The starting design is a 90-residue helical minibinder that sits against the bacterial addiction module toxin RelE, mainly through its first and fourth helices. All structures and binding effects described here are computed, not measured.

Target sequence: MTGEFTIEYVELPNGRTPAREFVDSLDDKAAARIDAFIDRLRIYGNRMQGKFVKKLTEDIFELRVKQFDRVFRVLFFYQPGMLVVITSGFQKKTEQTPPGEITRAEQLRKLWVKYRNRYTGSQKERESILKELDL

Starting design: SPEEEELLIMFVAQDVLTYMGVPEFEKQYERLKREGLDPENEDVVVEYILNAIRKWVREEHGDEVNEEQVEKVVARVEDDYREYVKPLLQ

Predicted structure:
Amino acid sequence: MTGEFTIEYVELPNGRTPAREFVDSLDDKAAARIDAFIDRLRIYGNRMQGKFVKKLTEDIFELRVKQFDRVFRVLFFYQPGMLVVITSGFQKKTEQTPPGEITRAEQLRKLWVKYRNRYTGSQKERESILKELDL
Amino acid sequence: SPEEEELLIMFVAQDVLTYMGVPEFEKQYERLKREGLDPENEDVVVEYILNAIRKWVREEHGDEVNEEQVEKVVARVEDDYREYVKPLLQ
């Protein structure tokens, strides 16, 4: 299948989008490069595996982006129907992916699987979800 | 195909950013000074670095890229090096 993927970002019940917040916290050049790589992931999907994409867990993958000496990672998972769902991003400061980043991506994946970015509950229910995520 | 070329350019450009990081940049900057070029001229410094990159790309990826593609790789990374060089020169 050579069709394009759909890119979706995990959203929190309060409207925040962790991966978008990360990218927006960077200077314009870094943000633009990460967005370009996400767009290429949308177009090329599995063809980016290896050099640009590494599998971290059964479900979580990382997209690898560099800008000069800065190293960025964008975490995501696949869903059936050519869908990529982006959970989070971070700047890598060490050789190893911080275990907390993997745990957070798994939490965001489970949130998305349960709610699909559609939060129809009360304000109290949405606040409870946020408290559980420590966000 | 245009899609295959774009992936190749992206791959080689990211490989360049790994090769020409801070330690390699510093080596090239010292060579620039030894050759008597102006180390305080942004364009001189950037062009020296980009020429080192061209040579490296030809040596390491010459079987994969042609000269037009070498220039596309250089164009893809030029701003990264210019933005790095600017604050060094004040």
């Amino acid at each position: 299948m050579t069709g394009e993927f759909t890119i979706e970002y995990v959203e929190l019940p309060n409207g925040r989008t962790p991966a978008r917040e990360f990218v927006d916290s960077l200077d314009d050049k870094a943000a633009a490069r990460i967005d370009a790589f996400i767009d290429r992931l949308r177009i090329y999907g599995n063809r980016m595996q290896g050099k640009f994409v590494k599998k971290l867990t059964e479900d979580i993958f990382e997209l690898r982006v560099k800008q000069f000496d800065r190293v960025f990672r964008v975490l995501f998972f696949y869903q059936p129907g050519m869908l990529v769902v982006i959970t989070s991003g971070f700047q890598k400061k060490t050789e190893q992916t911080p275990p907390g980043e993997i745990t957070r991506a798994e939490q965001l994946r489970k949130l998305w699987v349960k709610y699909r970015n559609r939060y129809t509950g009360s304000q109290k229910e949405r606040e409870s979800i946020l408290k559980e995520l420590d966000l | 195909s245009p899609e295959e070329e774009e992936l190749l350019i992206m791959f080689v450009a990211q490989d360049v950013l790994t090769y020409m990081g801070v330690p390699e940049f510093e080596k090239q900057y010292e060579r620039l000074k030894r050759e008597g070029l102006d180390p305080e001229n942004e364009d001189v410094v950037v062009e020296y670095i980009l020429n080192a990159i061209r040579k490296w790309v030809r040596e390491e990826h010459g079987d994969e890229v042609n000269e037009e593609q070498v220039e596309k790789v250089v164009a893809r990374v030029e701003d990264d090096y210019r933005e790095y060089v600017k604050p060094l020169l004040q």

Along binder helix 1, Glu3 and Leu7 rest against target Tyr44, with Leu7 also reaching Arg47, and Glu6 forms a salt bridge with target Arg40. Binder Met10 and Phe11 cover a patch made of target Phe37, Arg40, Lys51 and Phe52. Binder Gln14 hydrogen-bonds to the target backbone at Arg64 and Lys66, and binder Thr18 to Lys66. The target's Phe68, in a loop, is surrounded by binder Leu17, Val22, Tyr81 and Tyr84, while binder Asp80 pairs with target Arg33.

Each round makes substitutions in the binder and compares the result with the parent sequence, the best design up to that point.

Round 1. What does E6D do in helix 1?

Prediction: It is expected to reduce affinity. Glu6 forms a salt bridge with target Arg40, and aspartate keeps the charge on a side chain one carbon shorter. The variant cannot be placed reliably on the target, so lost reach is a plausible but unconfirmed cause.

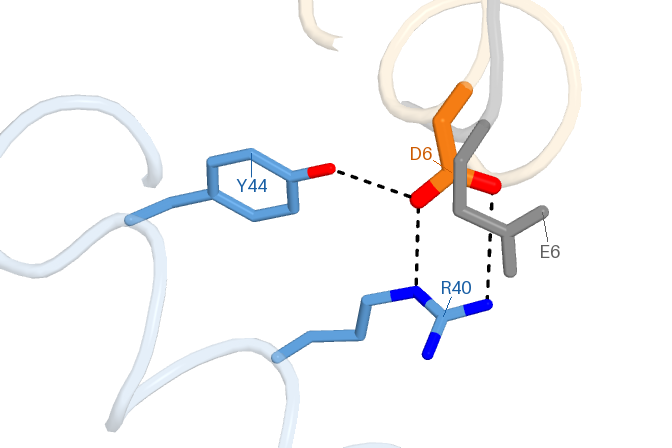
E6D beside target Arg40 and Tyr44, with the old side chain in gray, the new one in orange and target residues in blue. Throughout, dashed lines are the polar contacts of just the one model drawn; the text counts only contacts that most of the models share.

Round 2. How does L17Y/G21R compare with the parent sequence?

Prediction: It comes out behind. Leu17 in helix 1 lies against target Phe68, and Gly21 in the following loop only grazes target Phe68 and Asp69. Larger side chains might crowd this corner, but the new binding geometry is uncertain and neither substitution can be singled out.

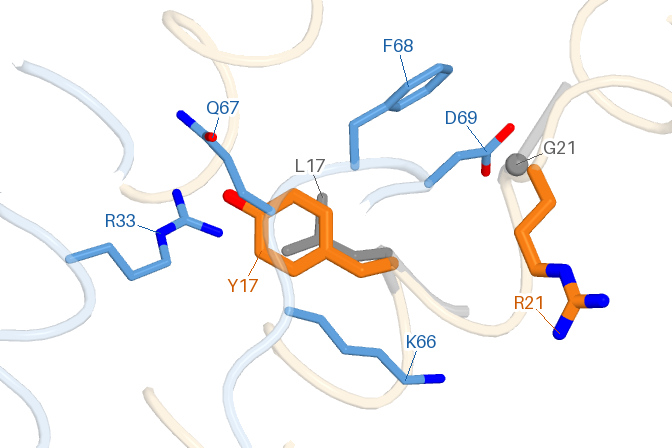
L17Y/G21R laid onto the earlier design's pose, near target Lys66, Phe68 and Asp69.

Round 3. What follows from L7M/R76K?

Prediction: The modelled interaction gets weaker, with no dependable pose to inspect. Leu7 contacts target Tyr44 and Arg47, whereas Arg76 in helix 4 has no consistent partner. That casts suspicion on exchanging branched leucine for flexible methionine, although the pair does not isolate it.

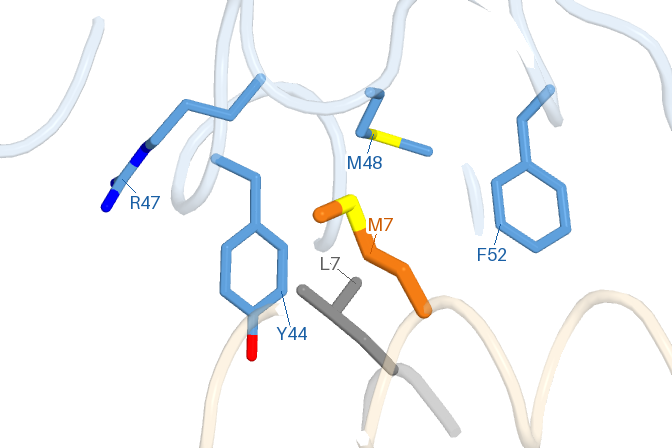
L7M with target Tyr44, Arg47, Met48 and Phe52.

Round 4. What happens when Y81F removes a hydroxyl from helix 4?

Prediction: The substitution is predicted to destabilize the complex. Tyr81 leans on target Phe68, a contact that phenylalanine could in principle keep. The hydroxyl shows no hydrogen bond to the target and the variant's placement is unresolved, so the contacts do not explain this result.

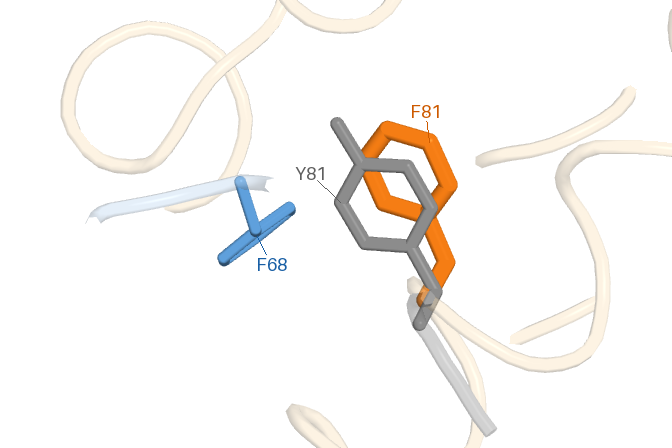
Y81F next to target Phe68.

Round 5. How does the complex respond to T18D in helix 1?

Prediction: Affinity is expected to rise, and T18D enters the parent sequence. The hydrogen bond from Thr18 to target Lys66 becomes a salt bridge, suggesting that a carboxylate better suits this positively charged strand residue. Elsewhere, binder Gln14 gains contact with target Phe52, binder Leu17 meets Lys66, and binder Asp80 hydrogen-bonds to the backbone of target Phe68. Gln14 gives up its bond to the Lys66 backbone.

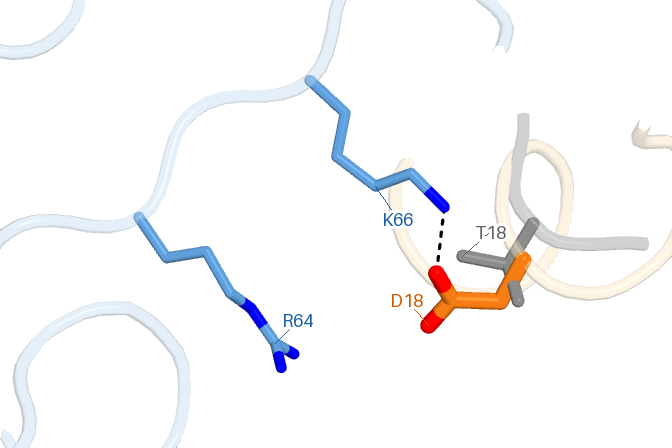
T18D with target Arg64 and Lys66.

Round 6. What is the effect of L7W?

Prediction: It is predicted to destabilize the complex severely. Leu7 fits against Tyr44 and Arg47 on a target helix. Tryptophan is also hydrophobic, but its double ring may be too large for that space; no trustworthy pose is available to confirm a clash.

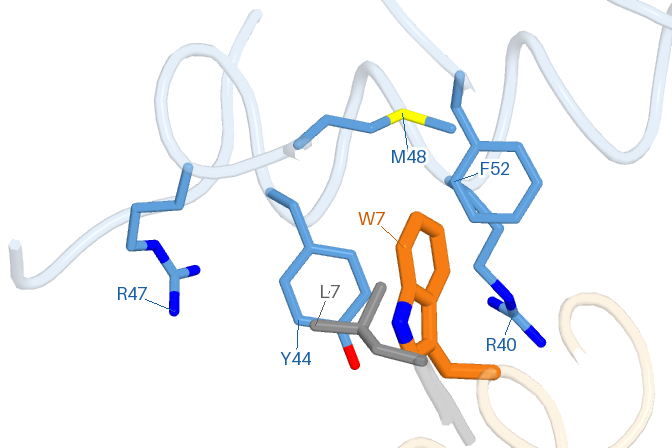
L7W among target Arg40, Tyr44, Arg47, Met48 and Phe52.

Round 7. How does V22Y, in helix 2, fare?

Prediction: It comes out far behind in the prediction. The compact Val22 nestles against the target loop at Phe68 and Asp69. A tyrosine ring probably needs more room than this spot offers, though where the variant sits is unclear.

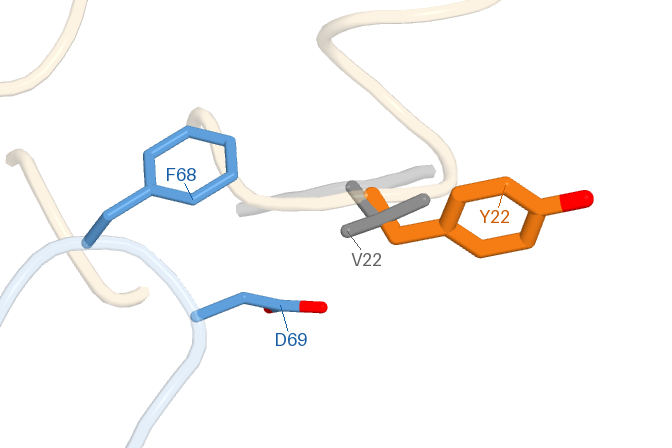
V22Y beside target Phe68 and Asp69.

Round 8. What does E6Q do to the interaction?

Prediction: The modelled interaction gets much weaker, and the binder has no well-defined placement. In the parent sequence, Glu6 pairs with target Arg40 and touches Tyr44. Glutamine keeps the length but drops the charge. Taken with E6D, this suggests that the position needs both reach and negative charge.

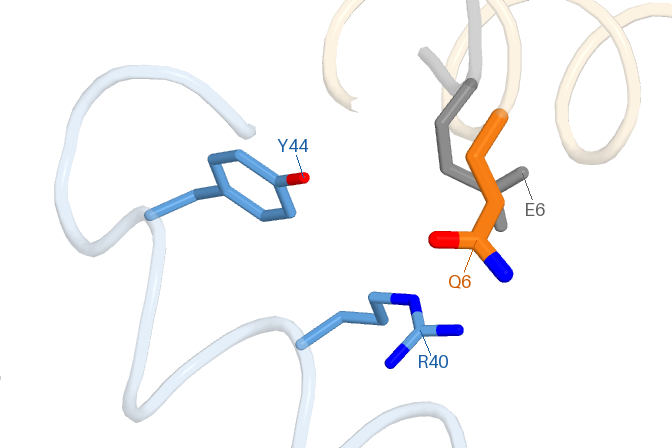
E6Q with target Arg40 and Tyr44.

Round 9. What comes of D80G in helix 4?

Prediction: It is expected to reduce affinity sharply. Asp80 forms a salt bridge with target Arg33, lies against target Phe68 and hydrogen-bonds to its backbone. The new arrangement is uncertain, but glycine has no side chain for these jobs and may also loosen the helix.

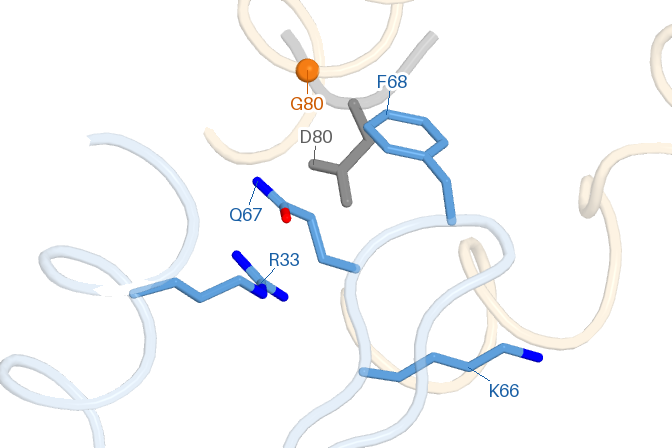
D80G with target Arg33, Lys66, Gln67 and Phe68.

Round 10. What does D80L do at the same position?

Prediction: The predicted effect is strongly negative, again without a reliable pose. Leucine suits a helix and offers packing surface, yet it cannot replace the salt bridge to target Arg33 or the hydrogen bond to target Phe68. Losing these polar contacts is the simplest explanation for both Asp80 variants.

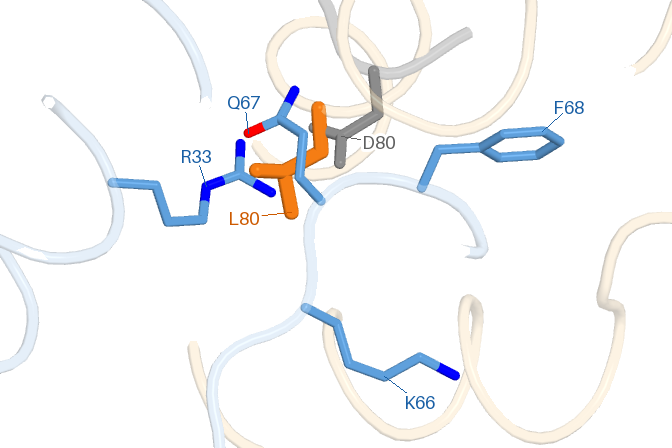
D80L laid onto the earlier design's pose, near target Arg33 and Phe68.

Round 11. How does E3Q, near the start of helix 1, affect the complex?

Prediction: It is predicted to stabilize the complex greatly, and it joins T18D in the parent sequence. Glu3 lies against target Tyr44 and, at this stage, forms a salt bridge with target Arg47. Gln3 keeps the packing and hydrogen-bonds to Arg47 instead. Binder Glu6 gains a hydrogen bond to Tyr44, binder Gln14 recovers its bond to the target Lys66 backbone, and binder Asp18 adds packing against Lys66. The benefit may come from better seating of the whole helix, since trading a salt bridge for a hydrogen bond hardly explains it alone.

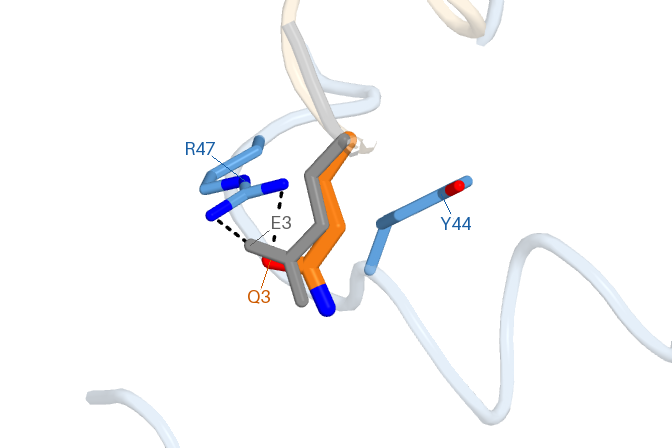
E3Q with target Tyr44 and Arg47.

Round 12. What is the result of L7F/Y84T?

Prediction: The pair falls far behind the parent sequence in the prediction. Phenylalanine puts a rigid ring where Leu7 meets target Tyr44 and Arg47, while threonine removes a helix 4 ring that contacts target Phe68. Either could be responsible, and the variant's contacts cannot be assigned with confidence.

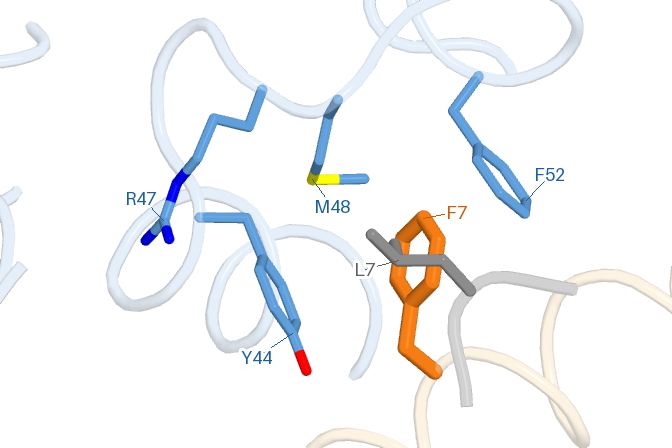
L7F with target Tyr44, Arg47, Met48 and Phe52.

Round 13. What happens with Q3F?

Prediction: A large drop in affinity is expected. Phe3 still touches target Tyr44 but cannot make glutamine's hydrogen bond to target Arg47, and binder Leu7 loses its contact with that arginine too. A new contact between binder Asp79 and target Lys29 apparently does not compensate. Position 3 seems best served by a neutral, polar side chain.

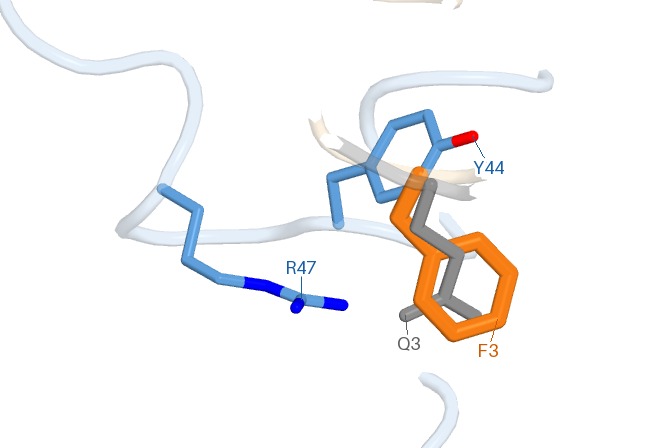
Q3F beside target Tyr44 and Arg47.

Round 14. How does L17A change the picture?

Prediction: The modelled interaction weakens. Ala17 keeps the contact that Leu17 makes with target Lys66, but binder Asp80 loses both its packing and its backbone hydrogen bond at target Phe68, bonding to target Gln67 instead. Leucine may therefore matter indirectly, by helping to position the target loop against helix 4.

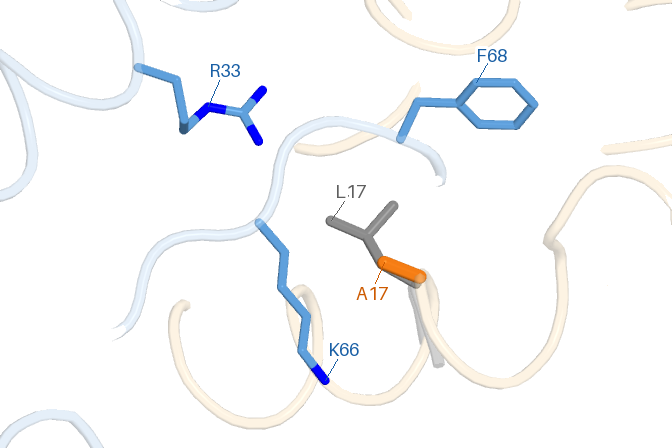
L17A with target Arg33, Lys66 and Phe68.

Round 15. What does R76A/E83Y do in helix 4?

Prediction: The pair is expected to enhance affinity, and both substitutions are carried forward. Arg76 in the parent sequence lies close to the similarly charged target Arg40, whereas Ala76 merely brushes target Arg33. Tyr83 rests against target Lys29, as Glu83 does. Relief of charge repulsion and a broader surface against the lysine are both plausible contributors, but this round does not separate them.

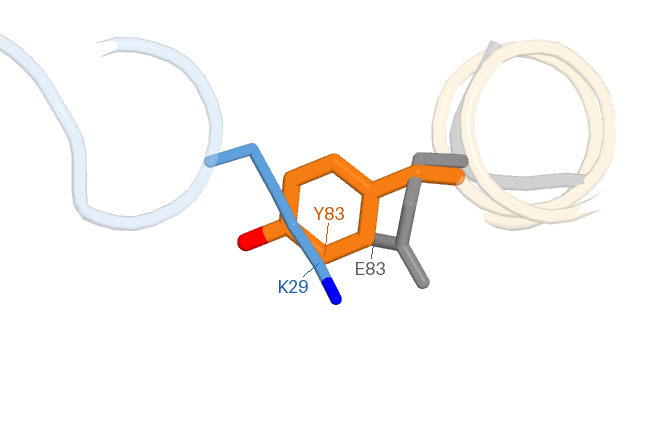
E83Y next to target Lys29.

Round 16. How does L7Q fare?

Prediction: The predicted effect is large and negative. Gln7 stays against target Tyr44 but loses leucine's contact with target Arg47. The tyrosine ring and the arginine's hydrocarbon stem probably favor a nonpolar partner here over an amide.

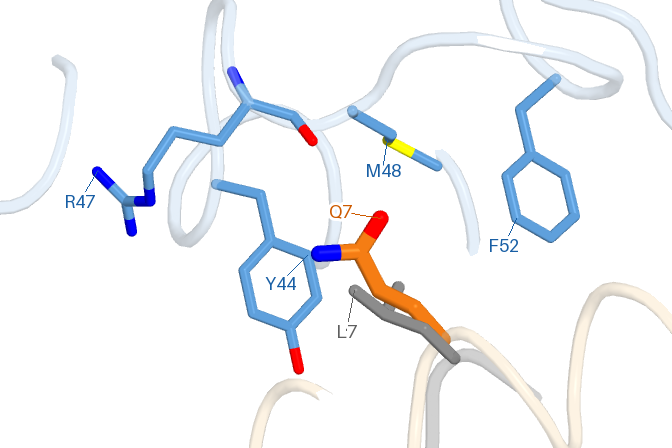
L7Q with target Tyr44, Arg47, Met48 and Phe52.

Round 17. What is the effect of D18L?

Prediction: The modelled interaction gets far weaker. Asp18 both lies against target Lys66 and forms a salt bridge with it, while Leu18 hardly makes contact. Together with T18D, this points to charge pairing as the main value of the position.

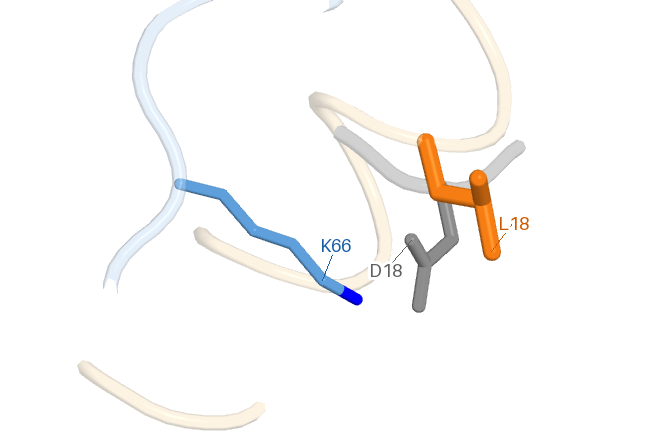
D18L beside target Lys66.

Round 18. What follows from L7V/L17D?

Prediction: The pair is predicted to destabilize the complex strongly, leaving its geometry in doubt. Valine is shorter than the leucine that reaches target Tyr44 and Arg47, and aspartate replaces the nonpolar side chain that Leu17 sets against target Lys66. Both also favor helices less than leucine does, so either or both may contribute.

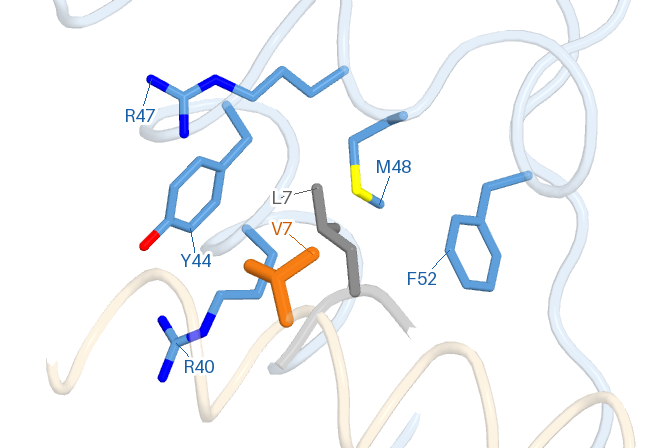
L7V among target Arg40, Tyr44, Arg47, Met48 and Phe52.

Round 19. How does E4A/Y83M compare with the parent sequence?

Prediction: It comes out behind. Binder position 4 only skims target Arg47 as either glutamate or alanine, and Met83 contacts target Lys29 as Tyr83 does. Losing a negative charge near the arginine or a flat ring against the lysine could matter, but the contacts do not settle the cause.

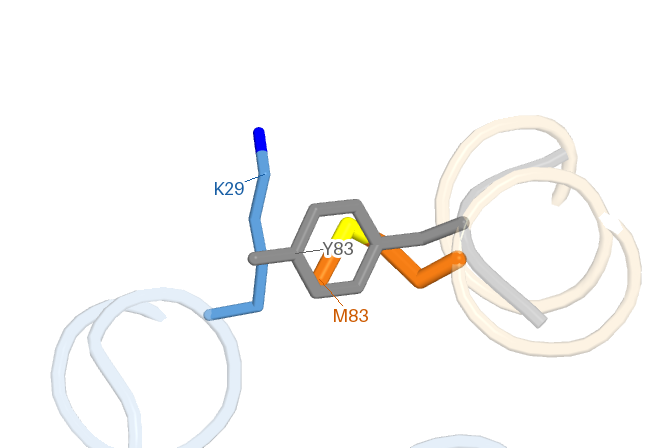
Y83M next to target Lys29.

The best design of the series is the one from round 15, which carries E3Q/T18D/R76A/E83Y. It comes out far ahead of the starting design in the prediction, and its interface is modelled with confidence.

Final design: SPQEEELLIMFVAQDVLDYMGVPEFEKQYERLKREGLDPENEDVVVEYILNAIRKWVREEHGDEVNEEQVEKVVAAVEDDYRYYVKPLLQ

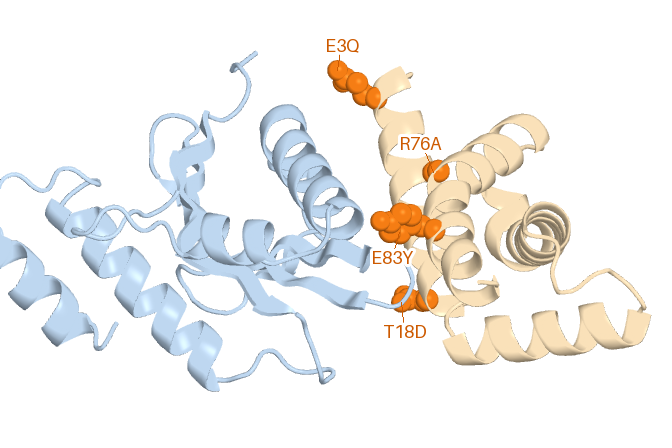
The whole final complex, with the target in pale blue, the binder in pale orange and the side chains of E3Q/T18D/R76A/E83Y as orange spheres.

Against this basic and aromatic face of RelE, the predictions favor well-placed acidic side chains. Binder Glu6, Asp18 and Asp80 pair with target Arg40, Lys66 and Arg33, respectively, and every alternative tried at those positions ranks lower. Binder Asp79, which is not varied, adds a salt bridge to target Lys29. An acid is not preferred everywhere, however: at binder position 3, beside target Tyr44 and Arg47, neutral glutamine ranks well above both glutamate and phenylalanine.

For packing, the predictions favor medium-sized aliphatic residues at binder Leu7, Leu17 and Val22, with Tyr81 and Tyr84 against target Phe68, although Tyr84 is varied only alongside another substitution. Binder Ala76 and Tyr83 are favored as a pair. Binder Met10, Phe11 and Gln14 supply nonpolar contacts and hydrogen bonds to the target backbone in the middle of the modelled interface, but their alternatives are untested. The changes to avoid, according to the predictions, are shortening Glu6, neutralizing the acids at 6, 18 or 80, putting a bulky or polar residue at 7, trimming Leu17, placing a large ring at 22 and, probably, leaving a positive charge near target Arg40.